Design review of an antibody Fv against an Immunity protein 45 domain

A loop tyrosine, surrounded by residues from both antibody chains, marks this site on the Immunity protein 45 domain-containing protein from Oscillospiraceae.

Target: MKLTDCPKPHLYRGTVLRFIGTYPFDKEYVDFMICEYHSAKEDRCPLALYCVSGYHAGYLEYVFPKEAQAEDAVAISTEWLKESWQTKVYDGCTANKVTVIG

Starting Fv: VH: QVQLVQSGAEVKKPGASVKVSCKASGYTDDKDLDNWMRQAPGQGLEWMGWIRLGNGLTKYADKFQGRVTFTLDTSISTAYMELSRLRSDDTAVYYCARFDEEIRTFAYWGQGTLVTVSS VL: DVVMTQSPLSLPVTLGQPASISCRSSQSLLDGNDDNRLHWYLQKPGQSPQLLIYKASNRLSGVPDRFSGSGSGTDFTLKISRVEAEDVGVYYCMQLLTAPPTFGQGTKLEIK

In silico complex, binder last:
């Protein structure tokens, strides 16, 4: 389902966000996965996006800011991500062209 | 703001290799890509590939796959392009350029390095 | 690969007169944000390419306002409202939607 149509208030580790990439990605499906990011203090639940598709697989693409974290959860706020995708995460497409998988 | 300064002109014989350096000054980000282009005399521009500064990951244009290698020396902010098994049609000016994530194109270019391949 | 076709390839212009350069791509250059991933460069004699216009119509800071870019999808235009002597060189359009980046053949602008 598209990110903009996602009814879940929170997106957890393991969630895959799929879109059509632009340079330096080839024009093909690109998959970013929400993963743990362990550079933060113990009392934080840091999360980041890693590319898990194609030639760029395994590369850290985006470290979520603190305001992206859902209240009282180790998760990303879906509303924050809808609003911030294009301007903060990836400016090659709008959030309504991102597919939530998993 | 980034400045890119390349190594000097080279004259090589067919079958040799050449290594061109590109030294950056100014701001550098782990996500930044140094791109390599070339321009044969009187011709247009041709993309050769990129190297990502943060991890050294490379992508080569198909035409150059197996002959070109990009490397980094991050201690001196320098990228390298090495082209092997040179032939006369590799005579060109070689450019490094920095992909800018905000404007999504090549905003900063080195001054170019003429490589002449002649017997 | 995306083929970029420029016209004209040679453009002699009287000083102070307008100039127009056309660029056509073999496929749409619109990305998922409806931005056109088409860019214009000037290569002055003996120099490396310098960026003029990014994403079809955005003038880079420091580029004179006599330069403007327009178009969408597959058809793009660079215009110079009043050509000056410093505008002499070869103009390239380049697509950066997908790898490999590809350039037009170039348009050589000369003062006649």
């Amino acid at each position: 389902m598209k990110l903009t149509d996602c009814p879940k208030p929170h997106l957890y580790r393991g969630t895959v966000l799929r879109f059509i990439g632009t340079y330096p990605f080839d024009k093909e499906y690109v998959d970013f996965m929400i993963c743990e990011y362990h550079s933060a203090k113990e009392d934080r639940c840091p999360l980041a996006l890693y590319c898990v598709s194609g030639y760029h697989a395994g590369y850290l693409e985006y470290v979520f800011p603190k305001e992206a974290q859902a209240e009282d959860a180790v998760a990303i706020s879906t509303e924050w991500l809808k609003e911030s995708w294009q301007t903060k995460v990836y400016d090659g497409c709008t959030a309504n062209k991102v597919t939530v998988i998993g | 703001q980034v400045q890119l300064v390349q190594s000097g002109a080279e004259v090589k014989k067919p079958g040799a290799s050449v290594k061109v350096s590109c030294k950056a000054s100014g701001y550098t980000d782990d996500k930044d890509l140094d791109n390599w282009m070339r321009q044969a005399p009187g011709q247009g521009l041709e993309w050769m590939g990129w190297i990502r500064l943060g991890n050294g990951l490379t992508k080569y244009a198909d035409k150059f796959q197996g002959r070109v290698t990009f490397t980094l020396d991050t201690s001196i902010s320098t990228a390298y392009m090495e082209l092997s098994r040179l032939r006369s049609d590799d005579t060109a000016v070689y450019y490094c350029a920095r992909f800018d994530e905000e404007i999504r194109t090549f905003a900063y270019w080195g001054q170019g390095t003429l490589v002449t391949v002649s017997s | 690969d995306v083929v970029m076709t420029q016209s004209p390839l040679s453009l002699p212009v009287t000083l102070g007169q307008p100039a127009s350069i056309s660029c056509r791509s073999s496929q749409s250059l619109l990305d998922g944000n409806d931005d056109n991933r088409l860019h214009w460069y000037l290569q002055k004699p003996g120099q490396s390419p310098q960026l003029l216009i990014y994403k079809a119509s955005n003038r880079l800071s420091g580029v004179p306002d006599r330069f403007s870019g327009s178009g969408s999808g597959t058809d793009f235009t660079l215009k110079i409202s009043r050509v000056e002597a410093e505008d002499v060189g070869v103009y390239y359009c380049m697509q950066l939607l997908t790898a490999p980046p590809t350039f037009g053949q170039g348009t050589k602008l000369e003062i006649k």

All structures and binding effects here are computed, and none has been tested by experiment. Numbering is sequential along each chain. Binder residues are marked VH or VL, and unmarked residues are the target's.

The tyrosine is Y23. Elsewhere, CDR-H2 meets Y55, Y59 and E61, while CDR-L1 lies along the loop carrying D91. Each candidate is built on the parent sequence, the best design so far. Substitutions arrive in groups, so individual roles are inferred.

1. VH takes N to M at position 55, which touches Y59, and VL takes T to Q at position 98, which hydrogen-bonds to the K27 backbone. Predicted binding goes up, and both substitutions carry forward. VH M55 covers G58 and Y59, and CDR-H2 gains several backbone hydrogen bonds to Y59, perhaps outweighing the bond that VL Q98 trades for packing.

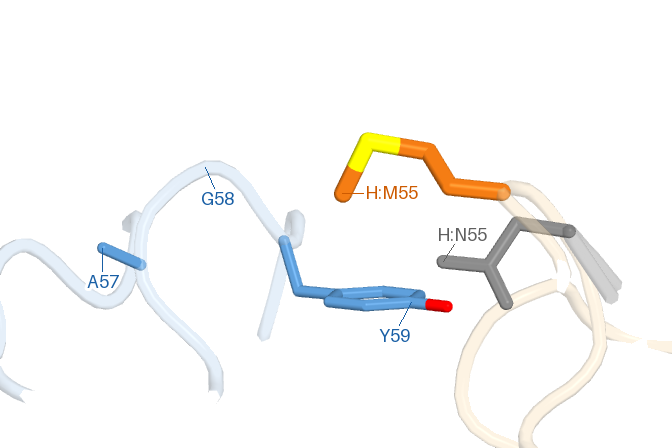
VH N to M at position 55 beside G58 and Y59, with the old side chain gray, the new orange and target residues blue. Each close-up shows one of several predicted models, with close polar atoms joined by dashes; the text follows the consensus of the predictions, so the two can differ.

2. VH reverts M to N at position 55, over G58 and Y59, and VL takes L to E at position 96, against Y23. The complex is expected to be far less stable than the parent's. No reliable pose emerges, though burying a carboxylate beside Y23 is a plausible cost.

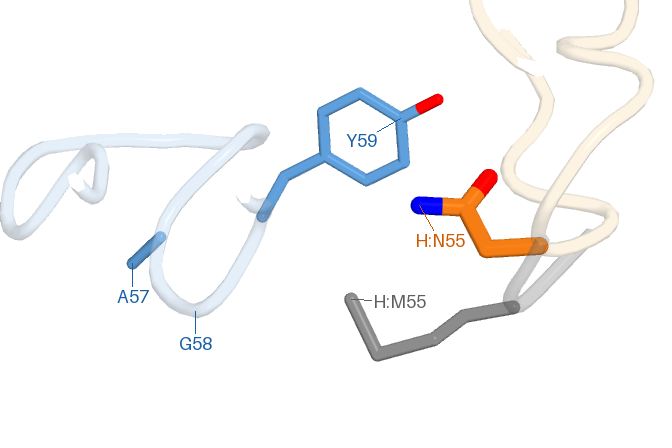
VH M to N at position 55, with G58 and Y59.

3. Both chains take L to N: VH at position 57, against Y55 and Y59, and VL at position 96, against Y23. In the model, this candidate binds far less strongly than the parent. VH N57 bonds to the Y55 backbone but loses the ring packing, while VL N96 still touches Y23. These tyrosines probably prefer nonpolar partners here.

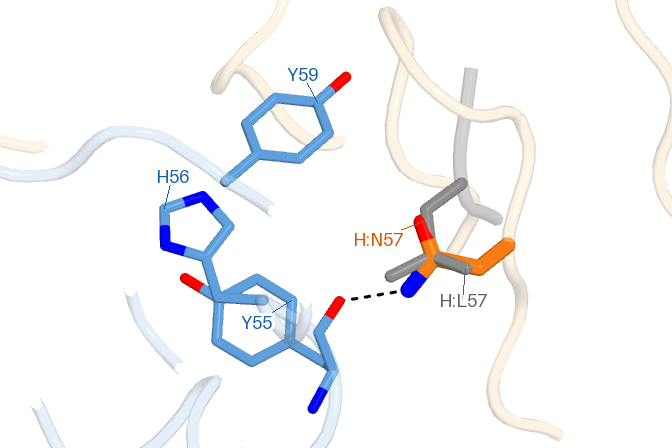
VH L to N at position 57, with Y55 and Y59.

4. VH takes E to K at position 102, which grazes D91, and R to S at position 104, which bonds to T22 and Y23 and touches D91. The predicted interface is better than the parent's, and both are kept. VH S104 hydrogen-bonds to D91, and VH K102 makes no lasting contact. A compact donor and one less acid nearby may suit that aspartate.

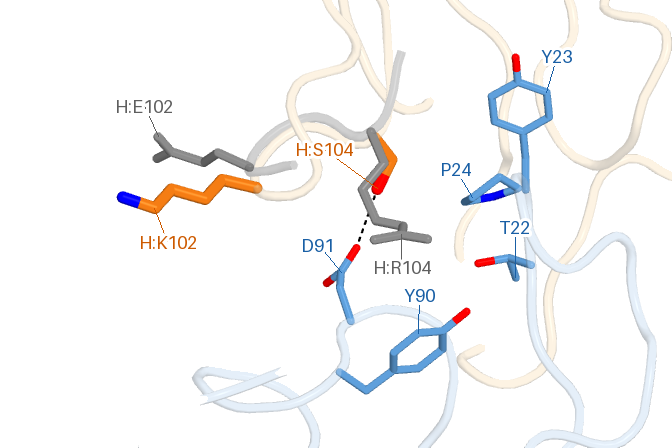
VH R to S at position 104 and E to K at position 102, with T22, Y23 and D91.

5. VH takes M to Y at position 55, over G58 and Y59, and VL takes P to W at position 101, against Y23. The pair weakens predicted affinity. Each new ring reaches its tyrosine, but VH Y55 misses G58 and VH W50 loses Y23 and P24, which suggests crowding.

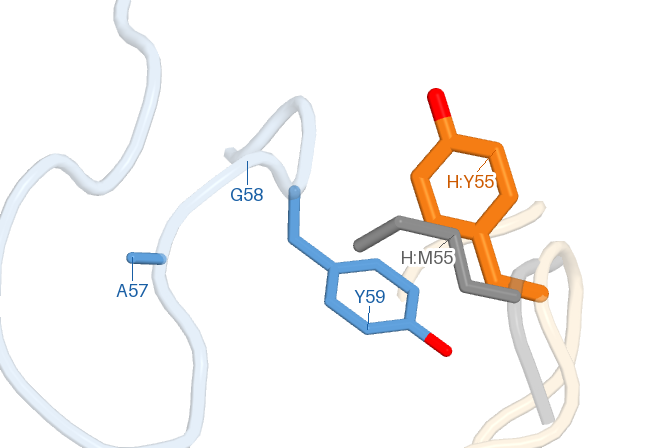
VH M to Y at position 55, with G58 and Y59.

6. VH takes G to W at position 56, whose backbone bonds to Y59, and VL takes A to E at position 99, which contacts Y23 and D26. Computed affinity decreases sharply relative to the parent. VH W56 finds no stable contact, and VH R52 loses its backbone bond to Y59. The loop may need glycine's flexibility, and VL E99, still against Y23, may repel D26.

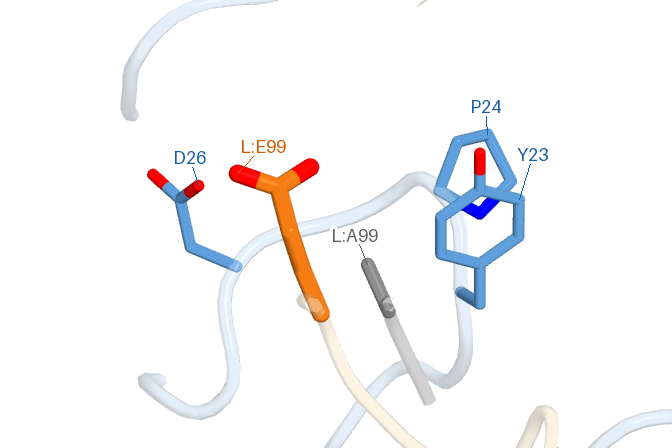
VL A to E at position 99, with Y23 and D26.

7. VH takes G to K at position 56, bonded to Y59, and VL takes R to L at position 37, salt-bridged to D91. Predicted binding drops steeply. VL L37 touches only T22, and VH K56 holds nothing steadily. Either the missing charge pair or a disturbed CDR-H2 could be responsible.

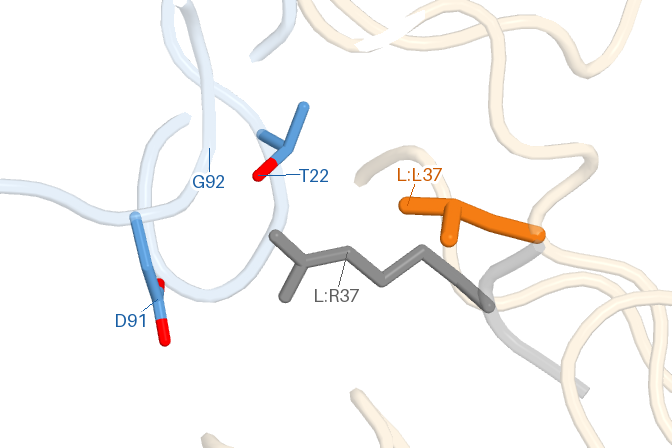
VL R to L at position 37, with T22 and D91.

8. VH takes R to G at position 52, M to T at position 55 and L to N at position 57. All three touch Y59, and the arginine also pairs with E61. VL takes D to G at position 34, which has no regular partner. The modelled complex becomes far less stable. Of the four, only VH N57 keeps a steady contact, with Y59, so stripping CDR-H2 is the likely cause.

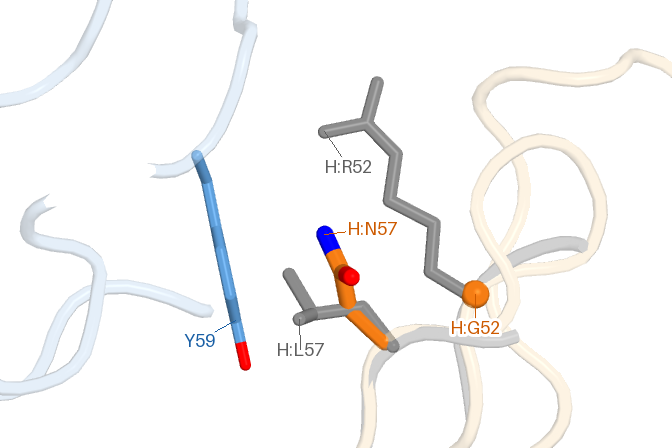
VH L to N at position 57 and R to G at position 52 beside Y59, with the old binder laid onto the new pose.

9. VH takes N to R at position 35, bonded to Y23, plus G to A at position 54 and L to V at position 57, both by Y59. VL takes N to Y at position 33, against Q86 and C93. This candidate is predicted to bind far more weakly than the parent. Its placement is uncertain, but arginine may be too long for the space beside Y23.

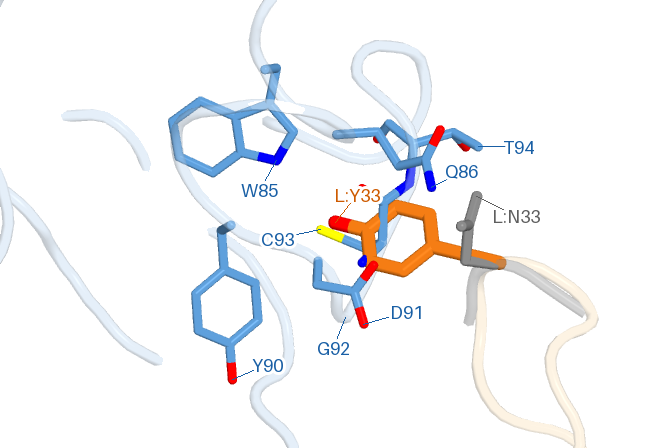
VL N to Y at position 33, with Q86 and C93, laid onto the parent's pose.

10. VH takes W to F at position 50, which spans Y23, P24, Y55 and H56; M to L at position 55 and L to T at position 57, both on Y59; and E to A at position 101, which brushes D91. The computed interface is worse than the parent's. VH F50 loses Y55, VH L55 loses G58 and VH T57 loses H56, suggesting that shorter side chains cover too little.

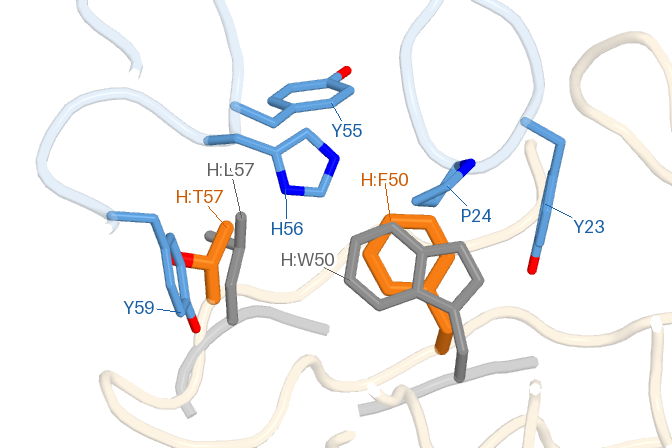
VH W to F at position 50 and L to T at position 57, with Y23, Y55, H56 and Y59.

11. VH takes R to I at position 52, paired with E61, and VL takes R to E at position 37, paired with D91. Together they greatly weaken predicted affinity. The model settles on no dependable pose, plausibly because both target acids lose an arginine partner.

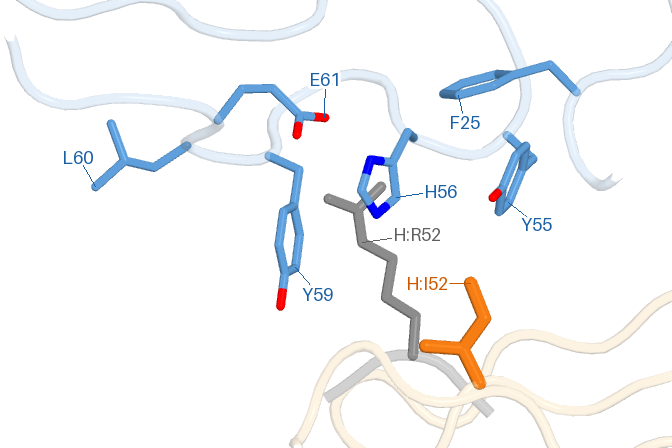
VH R to I at position 52, with H56, Y59 and E61.

12. VH takes M to V at position 55, over G58 and Y59, and VL takes L to Y at position 97, which touches K27 and bonds to the Y23 backbone. Modelled affinity falls far below the parent's. VL Y97 keeps those contacts and adds T22, but VH V55 loses G58 and its backbone bond to Y59. A beta-branched residue may fit this loop poorly.

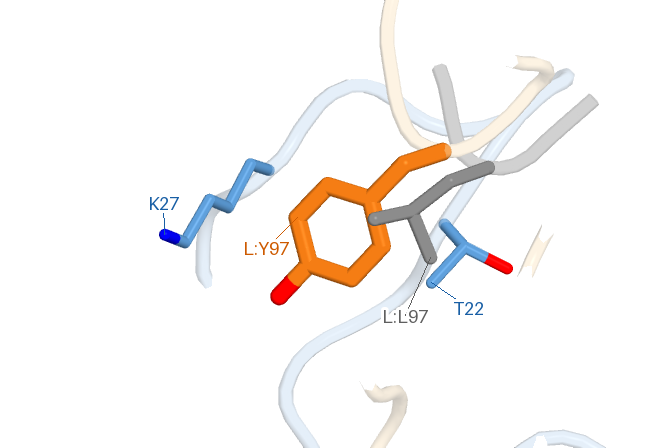
VL L to Y at position 97, with T22 and K27.

13. VH takes L to V at position 57, against Y55, H56 and Y59. VL takes G to A at position 32, R to L at position 37 and A to V at position 99, bonded to K97, D91 and D26 respectively. Expected binding goes down sharply. Without a trustworthy pose, contacts cannot explain the result.

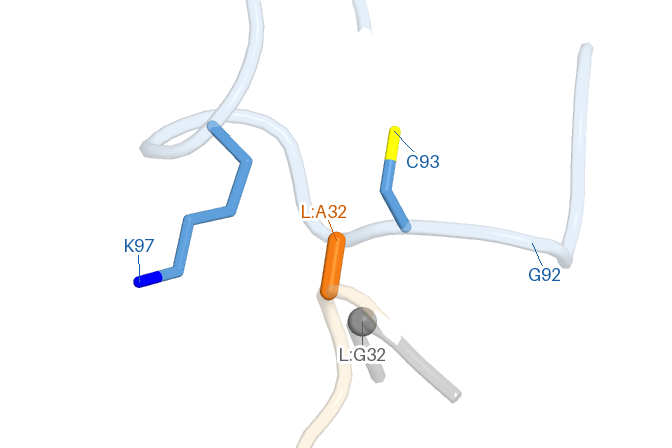
VL G to A at position 32, with G92 and K97.

14. VH takes M to R at position 55, over G58 and Y59, and F to L at position 99, against Y23. The complex is predicted to be about as stable as before, and the parent sequence stays. Both replacements keep the packing, with arginine's long stem probably standing in for methionine.

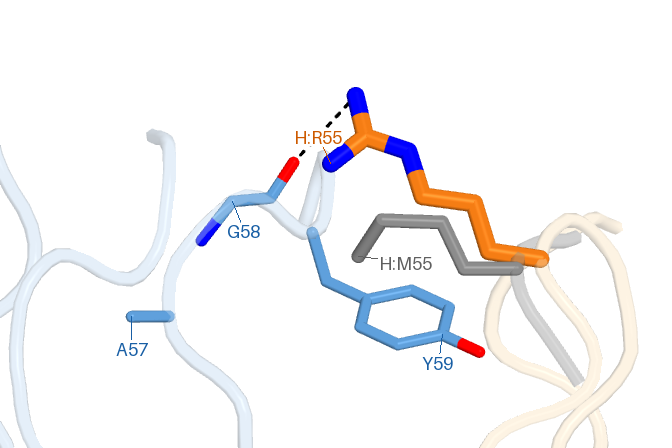
VH M to R at position 55, with G58 and Y59.

15. VH takes N to L at position 35, bonded to Y23, and L to M at position 57, against Y55, H56 and Y59. The model has this candidate binding far less strongly than the parent. VH M57 keeps the packing but loses a backbone bond, and VH L35 hardly reaches Y23. The tyrosine's hydroxyl likely needs a polar partner.

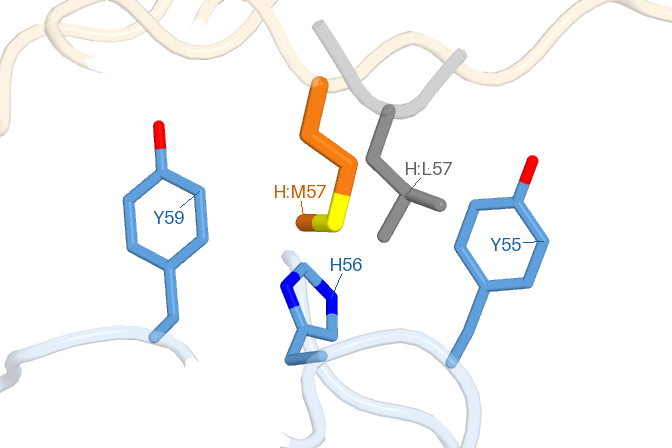
VH L to M at position 57, with Y55, H56 and Y59.

16. VL takes N to S at position 36, which lacks a steady contact, and A to S at position 99, which touches Y23 and has a backbone bond to D26. The predicted interface improves on the parent's, and both carry forward. VL S36 remains unengaged, while VL S99 adds a second hydrogen bond to D26, the likeliest source of the gain.

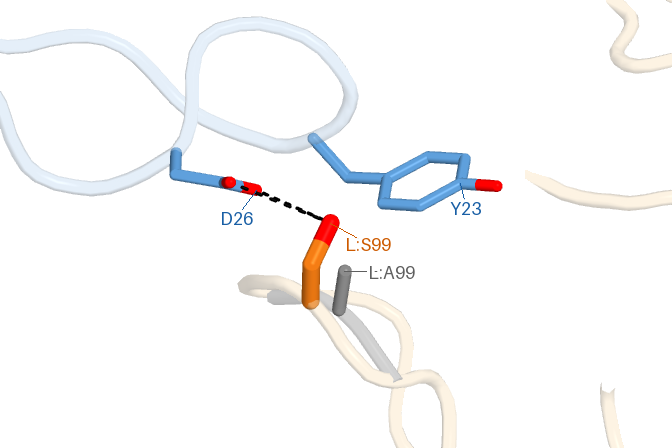
VL A to S at position 99, with Y23 and D26.

17. VH takes L to I at position 33, against Y23 and P24, and I to L at position 103, which has no consistent contact. VL takes Q to V at position 98, against D26 and K27, and P to A at position 101, against Y23. The set improves predicted affinity and joins the parent sequence. VL V98 keeps both contacts, VH I33 keeps only P24, and VL A101 releases Y23. These contacts do not explain the gain.

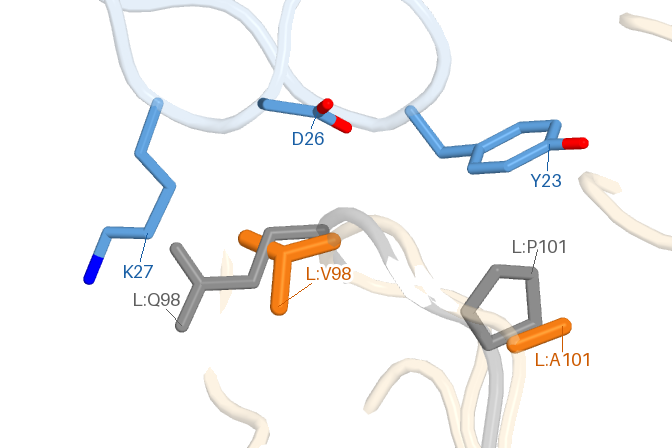
VL Q to V at position 98 and P to A at position 101, with Y23, D26 and K27.

18. VL takes R to S at position 37, bonded to T22 and D91, and L to W at position 96, against Y23. Computed affinity decreases greatly from the parent's. No pose is convincing, and both a lost salt bridge and crowding at Y23 are possible causes.

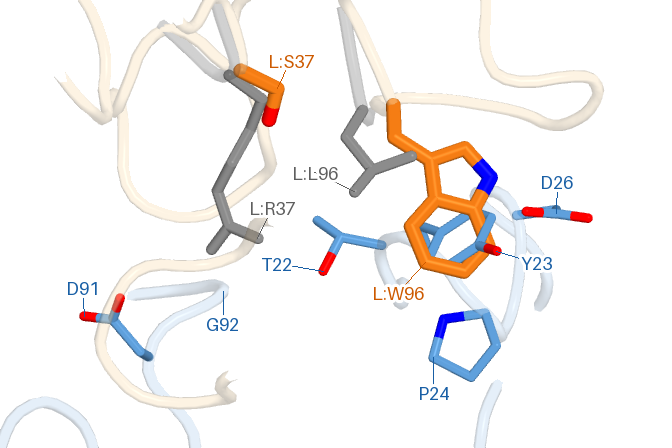
VL R to S at position 37 and L to W at position 96, with T22, Y23 and D91, laid onto the parent's pose.

Candidate 17 is the best overall, with a confidently modelled interface and predicted binding far better than the starting design's.

Final Fv: VH: QVQLVQSGAEVKKPGASVKVSCKASGYTDDKDIDNWMRQAPGQGLEWMGWIRLGMGLTKYADKFQGRVTFTLDTSISTAYMELSRLRSDDTAVYYCARFDEKLSTFAYWGQGTLVTVSS VL: DVVMTQSPLSLPVTLGQPASISCRSSQSLLDGNDDSRLHWYLQKPGQSPQLLIYKASNRLSGVPDRFSGSGSGTDFTLKISRVEAEDVGVYYCMQLLVSPATFGQGTKLEIK

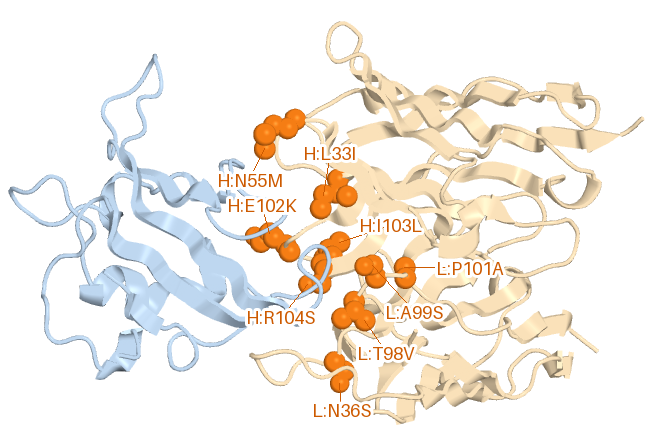
The final complex, with the target pale blue, the binder pale orange and side chains that differ from the start as orange spheres.

Around Y23, the predictions favor a mostly nonpolar pocket of VH W50, VH F106 and VL L96, with VH N35 supplying a hydrogen bond and either F or L at VH position 99. At its rim, the small hydroxyl side chain of VL S99 suits D26. Along Y55 to Y59, they favor a long, unbranched side chain at VH position 55, followed by VH G56 and VH L57. For the acids, they favor VH R52 at E61, and VL R37 with the compact donor VH S104 at D91.

The predictions argue against removing either arginine, replacing VH N35, G56 or L57, putting polar or bulky residues at VL position 96, or bringing an acid near D26. Each caution rests on substitutions made in combination.